# Antibody Fv against a bacterial phospholipase D

Target, phospholipase D: MAPATDMPQLVIDAEHFTRVVSQGILQAKLSIDIATADFKAMLVPDGGGRRAVSIVRVLEKLARRGVEIRLLHAGTPSSAALVDLKRALPEKLTIRRCPRLHAKAVIIDCAWMYLGSANLTGAGLGAKGQGRRNFEWGICTTWPALIDGVLEQFNALWEGHRCTDCRRKDICPVPLEEPEL

Starting Fv, VH then VL: VH: DVQLQESGPSLVKPSQTLSLTCSVTGDFVSNFAWSWIRKFPGNRLEYMGYVFNPEDIFYNPSLKSRISITRDTSKNQYYLDLNSVTTEDTATYYCANRSADYWGQGTLVTVSA VL: DIVLTQSPATLSVTPGNSVSLSCRASQSRYTILHWYQQKSHESPRLLIKFASSRLSGIPSRFSGSGSGTDFTLSINSVETEDFGMYFCQQRDVDLTTFGGGTKLEIK

Here is the predicted structure of the unmutated complex.
């Protein structure tokens, strides 16, 4: 029987920033897999710093330390956050795009997962105040079977296995490619 | 491209300290995390640990009392020190980046009396 | 600590045939799993990351699959340059470990 700490736990609204960003992304040691329908700039603490910085700089720093980061998104390639990220794209950070992606998941070290409604945006996962943030619901878990299930789907998209039979190529000029600018 | 080259003694006596250097070219040692990995006779590989900076270091628990991995940003090098070696430490020692995407050529170190 | 068991220890194959190499993890917790090739007198070369992501420059005849505790490296139509040692590696926050290896040799 799995311990109580392995049970999925609800993540509601403002808890997203604490659970997914502060306790998740910022604490990554090995890898981060992100599925998001939209990616926008948001401010986060600088890992161990005293100031808020862009998520772009945090991901860059983590990748330089050897954290393997995969960003799968369906957003607009010209968005400010994606443009900024591509200007300093470190070797360990890879971006791929699938316009049909609507899942939102953050998997840390292949051992912790958020799955829910929140995109990687200030209104979704960020620290915007009560009146400005989105209503977001999800779960977090360390349950290996659930994490493996989502990773299997993530990897299938990431490797293009779903592109062969895709009937939405009209919205996807080059499968999985992230345009440079 | 980043290139890694191990250097150091090929023969070390039991109870001594094994000291190896990895020279990094093509980028700054301060920009990435770096590891040491060894391959024993019989083809067993062991991840020994990594260094990023003085506050972000990892050592394999089986070696923790004997191992030190350090870096020198002015020389663009990082180092392995393994104390109190025995014949069981005979292996080919590789430097690599933390995730072991790319490796140096390796250097065989024999521990014998 | 996660123990990786690779099987078989030696696999003999005639070039042109296909093979599968097994790596089994001792724990059911998901692991970050990579595959390496090491030919005689060479350093290990990373082939596949995250169980199934083939690196750029690695021939398409190599593929990886599996999840949980059971992982497979497949080589379609083995070529003479493919002979050598193959290792799986897992990365865990506690410890990175390697499997004992499979030697792929000409039959």
């Amino acid at each position: 029987m799995a311990p109580a700490t392995d049970m999925p736990q609800l993540v509601i609204d403002a808890e997203h920033f604490t659970r997914v960003v502060s306790q998740g992304i910022l604490q990554a040691k090995l890898s981060i897999d992100i599925a998001t329908a939209d990616f926008k700039a948001m401010l986060v603490p600088d890992g161990g710093g005293r100031r808020a910085v862009s998520i772009v700089r945090v991901l860059e720093k983590l990748a330089r330390r050897g954290v393997e980061i995969r960003l799968l998104h369906a957003g607009t390639p010209s968005s400010a956050a994606l443009v900024d990220l591509k200007r300093a794209l470190p070797e360990k950070l890879t971006i791929r795009r699938c316009p049909r992606l609507h899942a939102k998941a953050v998997i840390i070290d292949c051992a912790w997962m958020y799955l829910g409604s929140a995109n990687l945006t200030g209104a979704g996962l960020g620290a915007k105040g009560q009146g400005r943030r989105n209503f977001e619901w999800g779960i977090c878990t360390t349950w290996p079977a659930l994490i493996d299930g989502v990773l299997e789907q993530f990897n299938a998209l990431w490797e293009g296995h779903r592109c062969t039979d895709c009937r939405r190529k009209d919205i996807c000029p080059v499968p999985l490619e992230e345009p440079e600018l | 491209d980043v290139q890694l080259q191990e250097s150091g003694p090929s023969l070390v006596k039991p109870s001594q300290t094994l000291s190896l250097t990895c020279s990094v070219t093509g980028d700054f040692v301060s920009n990435f995390a770096w590891s040491w990995i060894r391959k024993f006779p019989g083809n067993r590989l062991e991840y020994m640990g990594y260094v990023f900076n003085p506050e972000d270091i990892f050592y394999n628990p089986s070696l923790k009392s004997r191992i030190s991995i350090t870096r020198d940003t002015s020389k663009n090098q990082y180092y392995l020190d393994l104390n109190s070696v025995t014949t069981e430490d005979t292996a080919t020692y590789y430097c690599a980046n933390r995730s072991a995407d790319y490796w140096g050529q390796g250097t065989l170190v024999t521990v014998s009396a | 600590d996660i123990v990786l068991t690779q099987s078989p220890a030696t696999l003999s194959v005639t070039p042109g045939n296909s093979v599968s190499l097994s790596c089994r993890a001792s724990q059911s917790r998901y692991t970050i799993l990579h595959w390496y090739q090491q030919k005689s007198h060479e350093s290990p070369r990373l082939l596949i990351k995250f169980a199934s992501s083939r690196l750029s420059g690695i021939p398409s005849r190599f593929s990886g699959s599996g999840s949980g505790t059971d992982f497979t490296l497949s080589i379609n139509s083995v070529e003479t340059e493919d002979f050598g040692m193959y290792f799986c590696q897992q990365r865990d926050v506690d410890l990175t470990t390697f499997g004992g290896g499979t030697k792929l040799e000409i039959k």

The binder is an antibody Fv. H: and L: mark its heavy and light chains, and residues without a prefix belong to the target. Numbering is sequential along each chain.

The site is strongly charged. Basic R64 and R65 lie next to G66 and face the heavy chain, where H:F52 and H:D56 in CDR-H2 and H:R98 in CDR-H3 all meet R65. The light chain covers L30, C110 and P144 with CDR-L1, E68 and R70 with H:L-adjacent CDR-L2, and E159 at the edge.

Every structure and every outcome on this page comes from a prediction model; none has been measured. Each trial is compared with the template, the best design so far.

## Trial 1: H:Y102→R + L:S28→D

Predicted binding is much weaker with this pair, so the template stays as it was. H:Y102, in CDR-H3, makes only slight contact with E91, and L:S28, in CDR-L1, grazes P144 and D148. The model finds no dependable placement for the variant, so its new contacts are unknown. One possible reason is that L:D28 brings a negative charge near the acidic D148.

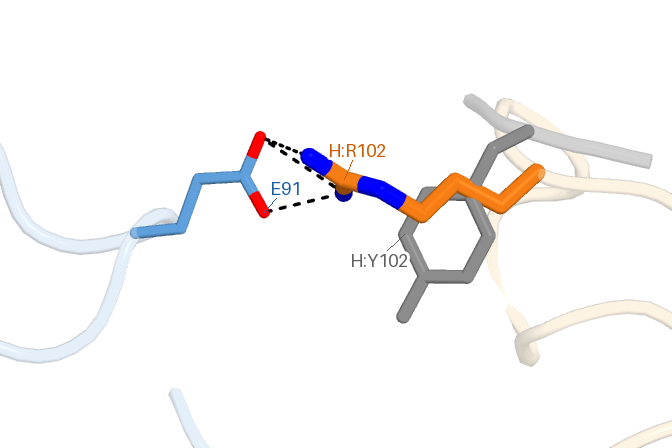
H:Y102→R near E91, with the old side chain gray, the new one orange and the target blue. Only one of the repeated predictions is pictured each time, with dashes for its possible hydrogen bonds; a bond that most other predictions lack is treated as absent in the text.

## Trial 2: H:D101→N + L:I32→V + L:F50→P + L:R91→K

The four substitutions together are computed to be highly unfavorable, and the template is kept. In CDR-H3, H:D101 forms a salt bridge with K92 despite having acidic E68 and E91 nearby. L:I32 rests against L30, D109 and C110, L:F50 covers S31, E68 and R70, and L:R91 lies against L30. No reliable new pose emerges. Proline lacks phenylalanine's broad aromatic surface, which may contribute, but the loss cannot be assigned to one change.

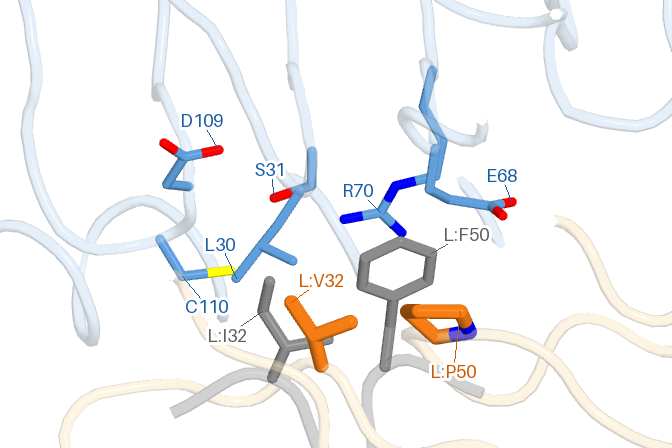
L:I32→V and L:F50→P, with L30, S31, E68, R70, D109 and C110.

## Trial 3: H:D56→G + L:I32→V

Predicted affinity drops sharply, and the template does not change. H:D56, in CDR-H2, pairs its negative charge with R65, while L:I32 sits in the L30, D109 and C110 patch. Glycine has no side chain to keep that salt bridge, a likely part of the loss. The variant's own contacts are unresolved.

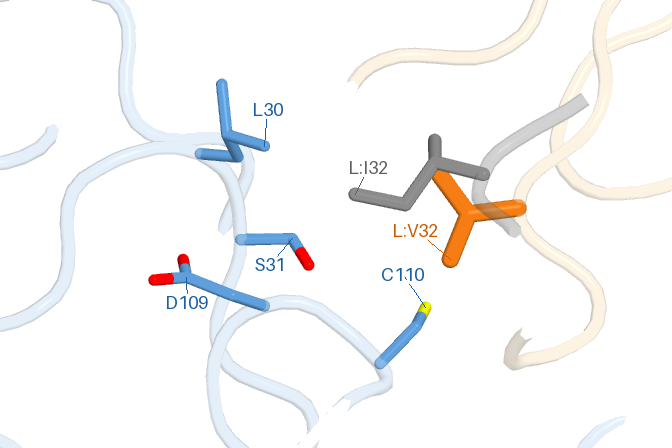
L:I32→V laid onto the earlier pose, with L30, S31, D109 and C110.

## Trial 4: L:S52→R + L:D92→I

This pair brings a large predicted loss and is not carried forward. L:S52, in CDR-L2, lies at the margin near N155 and E159, and L:D92, in CDR-L3, makes faint contact with L30. Arginine might have been expected to suit acidic E159, yet the model settles on no pose. The contacts do not explain the result.

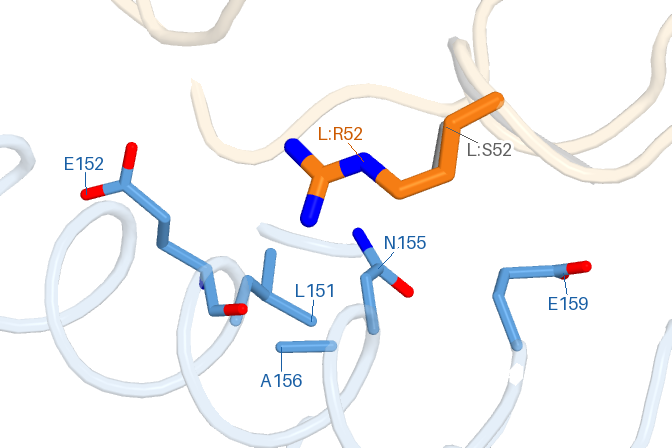
L:S52→R laid onto the earlier pose, with L151, E152, N155, A156 and E159.

## Trial 5: H:D56→Y + H:R98→I

Predicted binding is greatly reduced, leaving the template in place. H:D56 holds its salt bridge with R65, and the side chain of H:R98 hydrogen-bonds to the backbone of K29 and R65. Neither tyrosine nor isoleucine carries the charge it replaces, and isoleucine's side chain cannot hydrogen-bond at all, so lost polar contacts probably matter. The two effects are not separated.

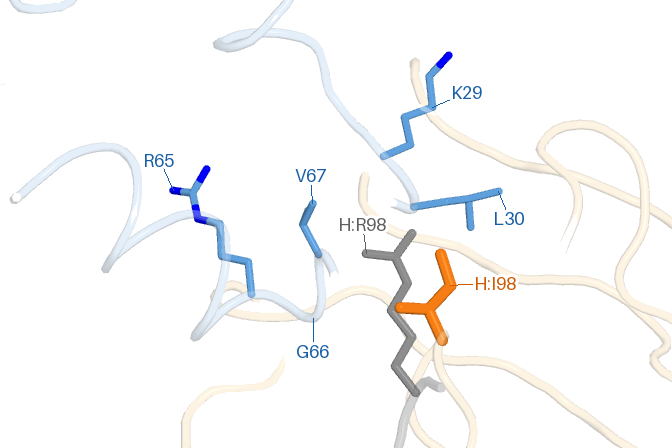
H:R98→I, with K29, L30, R65, G66 and V67.

## Trial 6: H:F32→Y + H:S99→N + L:Y30→V + L:D92→G

Predicted binding is much stronger, and all four substitutions enter the template. In CDR-H1, H:F32 only grazed R64, whereas H:Y32 lies against it. In CDR-H3, H:S99 hydrogen-bonded to K92; H:N99 instead contacts G66, with its side chain hydrogen-bonding to the backbone there. L:V30 loses the contact L:Y30 had with C110, and L:G92 stays at the fringe of L30.

Nearby, unchanged L:R29 gains a salt bridge with D148 and a hydrogen bond to the backbone of C110, which L:T31 now also touches. These new polar contacts may underlie the gain, but no single substitution can claim it.

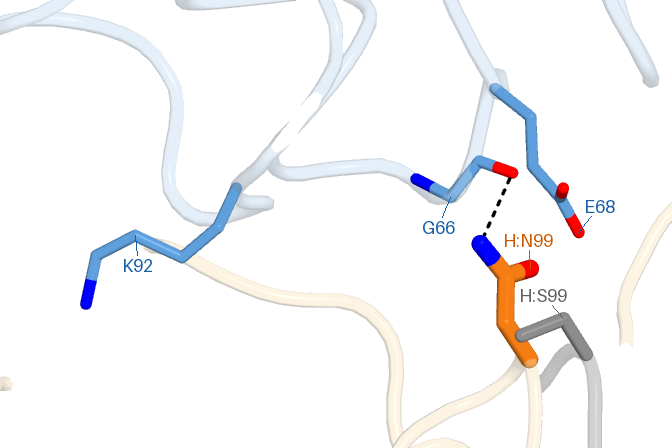
H:S99→N, with G66, E68 and K92.

## Trial 7: H:N31→R + H:D101→K

This pair is computed to be strongly unfavorable, so the template from trial 6 stands. H:N31, in CDR-H1, has slight contact with R64. H:D101 now lies near acidic E68 and E91 without its former salt bridge to K92. Lysine should ease that like-charge contact, yet the model finds no stable arrangement. Arginine at H:31 would add positive charge near R64, a possible cost.

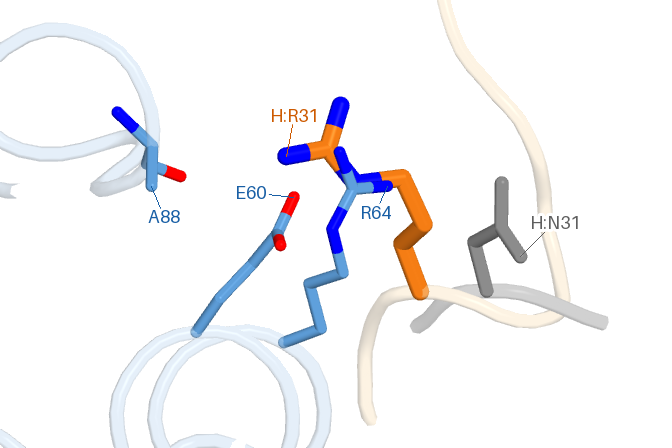
H:N31→R laid onto the earlier pose, with E60, R64 and A88.

## Trial 8: H:N31→D + L:R29→H + L:G92→V + L:V93→Y

Predicted affinity decreases greatly, and none of the four is kept. L:R29 holds D148 by a salt bridge, bonds to the backbone of C110 and lies against P144. L:V93, in CDR-L3, covers K29 and L30, while H:N31 and L:G92 contribute little contact. Histidine is shorter than arginine and mostly uncharged at neutral pH, so a weakened link to D148 is plausible. The new pose is too uncertain to check.

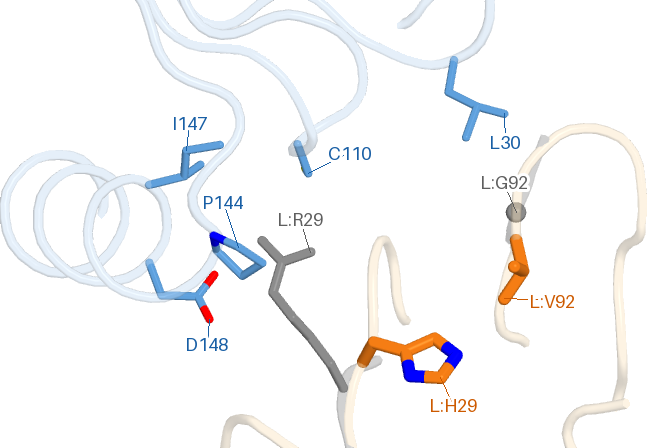
L:R29→H and L:G92→V laid onto the earlier pose, with L30, C110, P144, I147 and D148.

## Trial 9: H:D101→V + L:S52→P

A large predicted loss follows, and the template is retained. H:D101 sits close to E68 and E91, where removing a negative charge might look helpful. L:S52 has only marginal contact with E159. With no trustworthy pose for the variant, these contacts leave the loss unexplained.

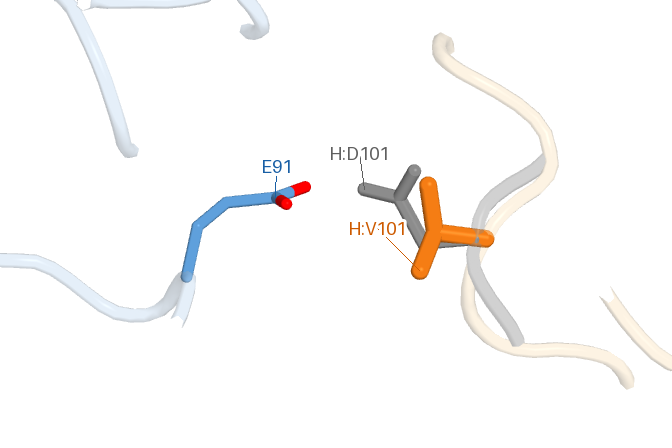
H:D101→V laid onto the earlier pose, with E91.

## Trial 10: H:A33→W + H:N99→K + L:I32→T + L:S52→N

Predicted binding is far weaker, and the template carries on unchanged. H:A33, in CDR-H1, shares a backbone-to-backbone hydrogen bond with R64 and touches R65. H:N99 contacts G66, L:I32 covers L30 and C110, and L:S52 grazes E159. Tryptophan is far larger than alanine and may not fit at H:33. Placement of the variant remains unresolved, and the four effects cannot be untangled.

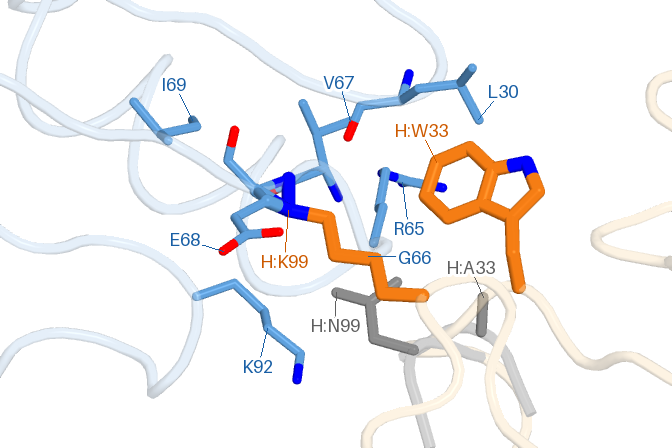
H:N99→K and H:A33→W, with L30, R65, G66, V67, E68, I69 and K92.

## Trial 11: H:D27→Y + H:F52→I + L:S53→N + L:S56→L

The set is computed to be very unfavorable and is set aside. H:F52 lies against R65; L:S53 hydrogen-bonds to E159 through both backbone and side chain; L:S56 touches L93. H:D27, in CDR-H1, has no lasting contact. Isoleucine lacks the aromatic ring that H:F52 offers R65, a possible factor in a result that the unsettled model cannot clarify.

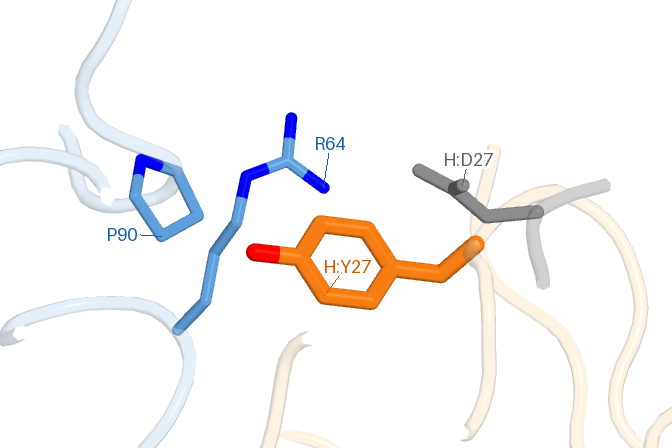
H:D27→Y laid onto the earlier pose, with R64 and P90.

## Trial 12: L:T31→I + L:I32→V + L:S53→R + L:L55→D

Predicted binding falls steeply, and the template remains. In CDR-L1, L:T31 meets C110 and L:I32 covers L30 and C110. In CDR-L2, L:S53 bonds to E159 and L:L55 lightly touches L93. Aspartate at L:55 would put a charge beside that greasy leucine, one plausible penalty among four changes. No clear new contacts can be assigned.

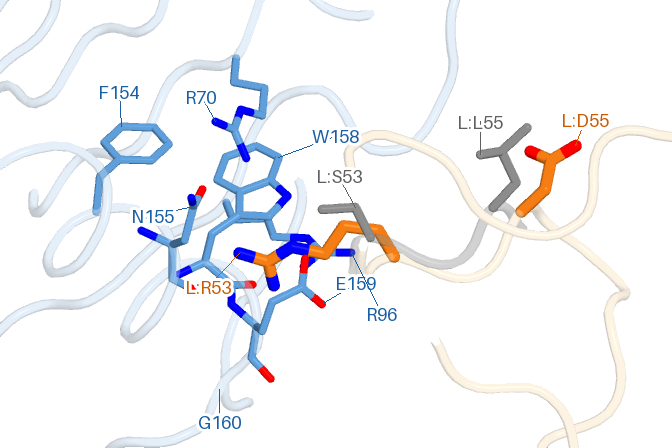
L:S53→R and L:L55→D laid onto the earlier pose, with R70, R96, F154, N155, W158, E159 and G160.

## Trial 13: H:D27→F + L:S53→T

Even this smaller set gives a much reduced predicted affinity, and the template is unaltered. H:D27 still lacks a steady partner, while L:S53 keeps its hydrogen bonds to E159. Threonine retains serine's hydroxyl but is bulkier, so limited room at L:53 is possible. The model offers no firm pose to test that idea.

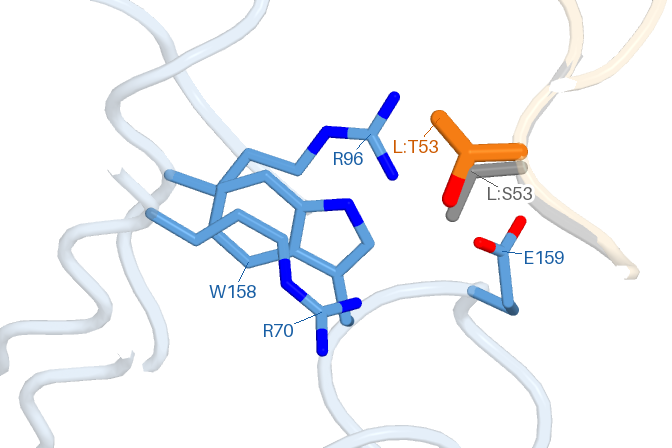
L:S53→T laid onto the earlier pose, with R70, R96, W158 and E159.

## Trial 14: H:A33→E + H:R98→E + H:N99→S + L:F50→R

A severe predicted loss rules this combination out of the template. H:R98 bonds to the backbone of K29 and R65, H:A33 and H:N99 contact R65 and G66 respectively, and L:F50 covers E68 and R70. Glutamate reverses the charge of H:R98 and is shorter, so it probably cannot preserve those bonds. H:N99→S also restores the starting residue, but its share is unknown, as is the variant's pose.

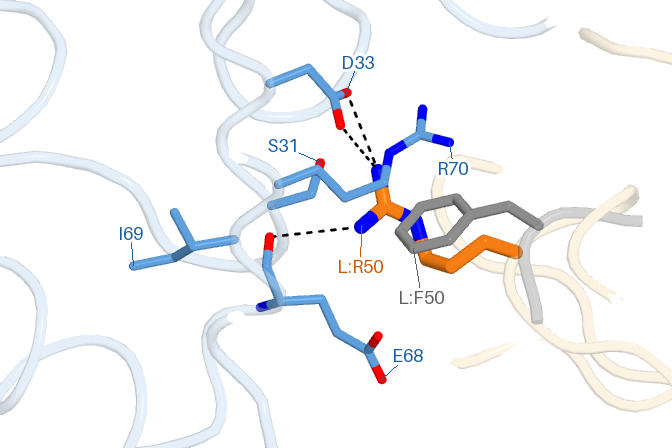
L:F50→R, with S31, D33, E68, I69 and R70.

## Trial 15: H:A33→W + L:T31→W + L:R91→W + L:V93→I

Predicted binding is much weaker again, and the template is left alone. L:R91 now forms a salt bridge with E68, L:T31 meets C110, and L:V93 covers K29 and L30. H:A33 still touches R65. Uncharged tryptophan cannot replace the salt bridge at L:91, which may explain part of the loss. The new arrangement is undefined.

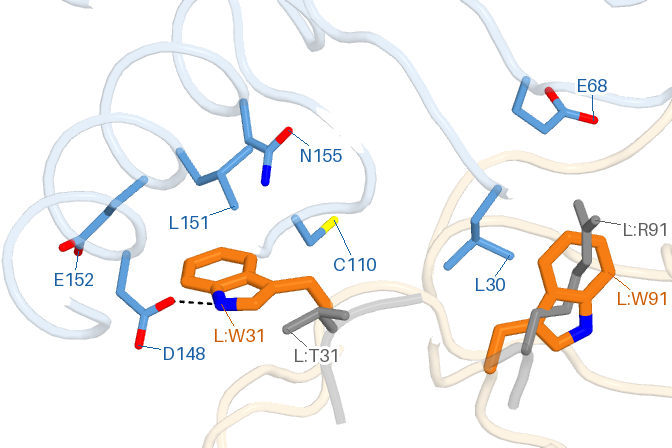
L:T31→W and L:R91→W, with L30, E68, C110, D148, L151, E152 and N155.

## Trial 16: H:P54→E + L:G92→D

Predicted binding is improved, a clear gain, and both substitutions join the template. H:54, in CDR-H2, has no steady target contact before or after. L:D92 restores the starting residue and still only brushes L30. Elsewhere, H:R98 now touches G66 and L:S52 hydrogen-bonds to E159, while H:N99 loses its hydrogen bond to the backbone of G66. The local contacts do not explain the gain or show which substitution brings it.

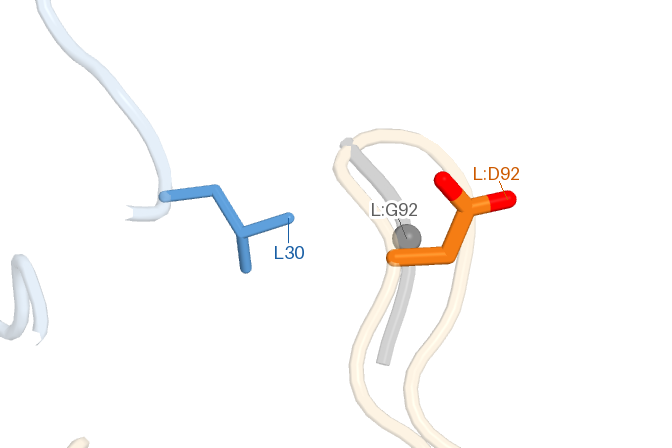
L:G92→D, with L30.

## The final design

The best design is the trial 16 template, with a large predicted gain over the start. It differs by H:F32→Y, H:P54→E, H:S99→N and L:Y30→V.

Final Fv, VH then VL: VH: DVQLQESGPSLVKPSQTLSLTCSVTGDFVSNYAWSWIRKFPGNRLEYMGYVFNEEDIFYNPSLKSRISITRDTSKNQYYLDLNSVTTEDTATYYCANRNADYWGQGTLVTVSA VL: DIVLTQSPATLSVTPGNSVSLSCRASQSRVTILHWYQQKSHESPRLLIKFASSRLSGIPSRFSGSGSGTDFTLSINSVETEDFGMYFCQQRDVDLTTFGGGTKLEIK

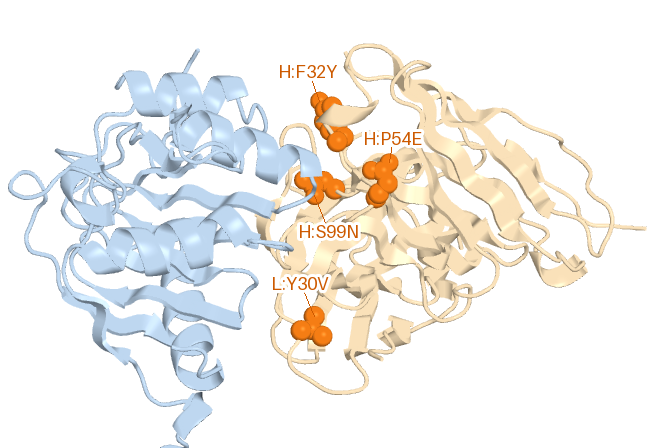
The whole final complex, with the target pale blue, the binder pale orange and the changed side chains as orange spheres.

## What this target wants from a binder

The predictions favor a heavy chain that meets R64 and R65 with acidic and aromatic side chains: H:Y32 on R64, H:F52 on R65 and H:D56 in a salt bridge with R65. H:R98 serves a different need, hydrogen-bonding to the backbone of K29 and R65. Small H:A33 appears worth keeping, since both tryptophan and glutamate there belong to losing sets.

On the light chain, positive charge suits the target's acids: L:R29 meets D148, while L:K49 and L:R91 meet E68. L:I32 and L:V93 cover greasy L30, L:F50 lies over E68 and R70, and small, polar L:S52 and L:S53 bond to E159.

It seems wise to avoid discarding these charges, trimming L:F50, or enlarging L:S53. These cautions are tentative, because every trial combines substitutions. H:D101 stays near acidic E91, yet asparagine, lysine and valine there all sit in losing sets. L:92 gives no clear rule either: glycine and aspartate each arrive in a winning set.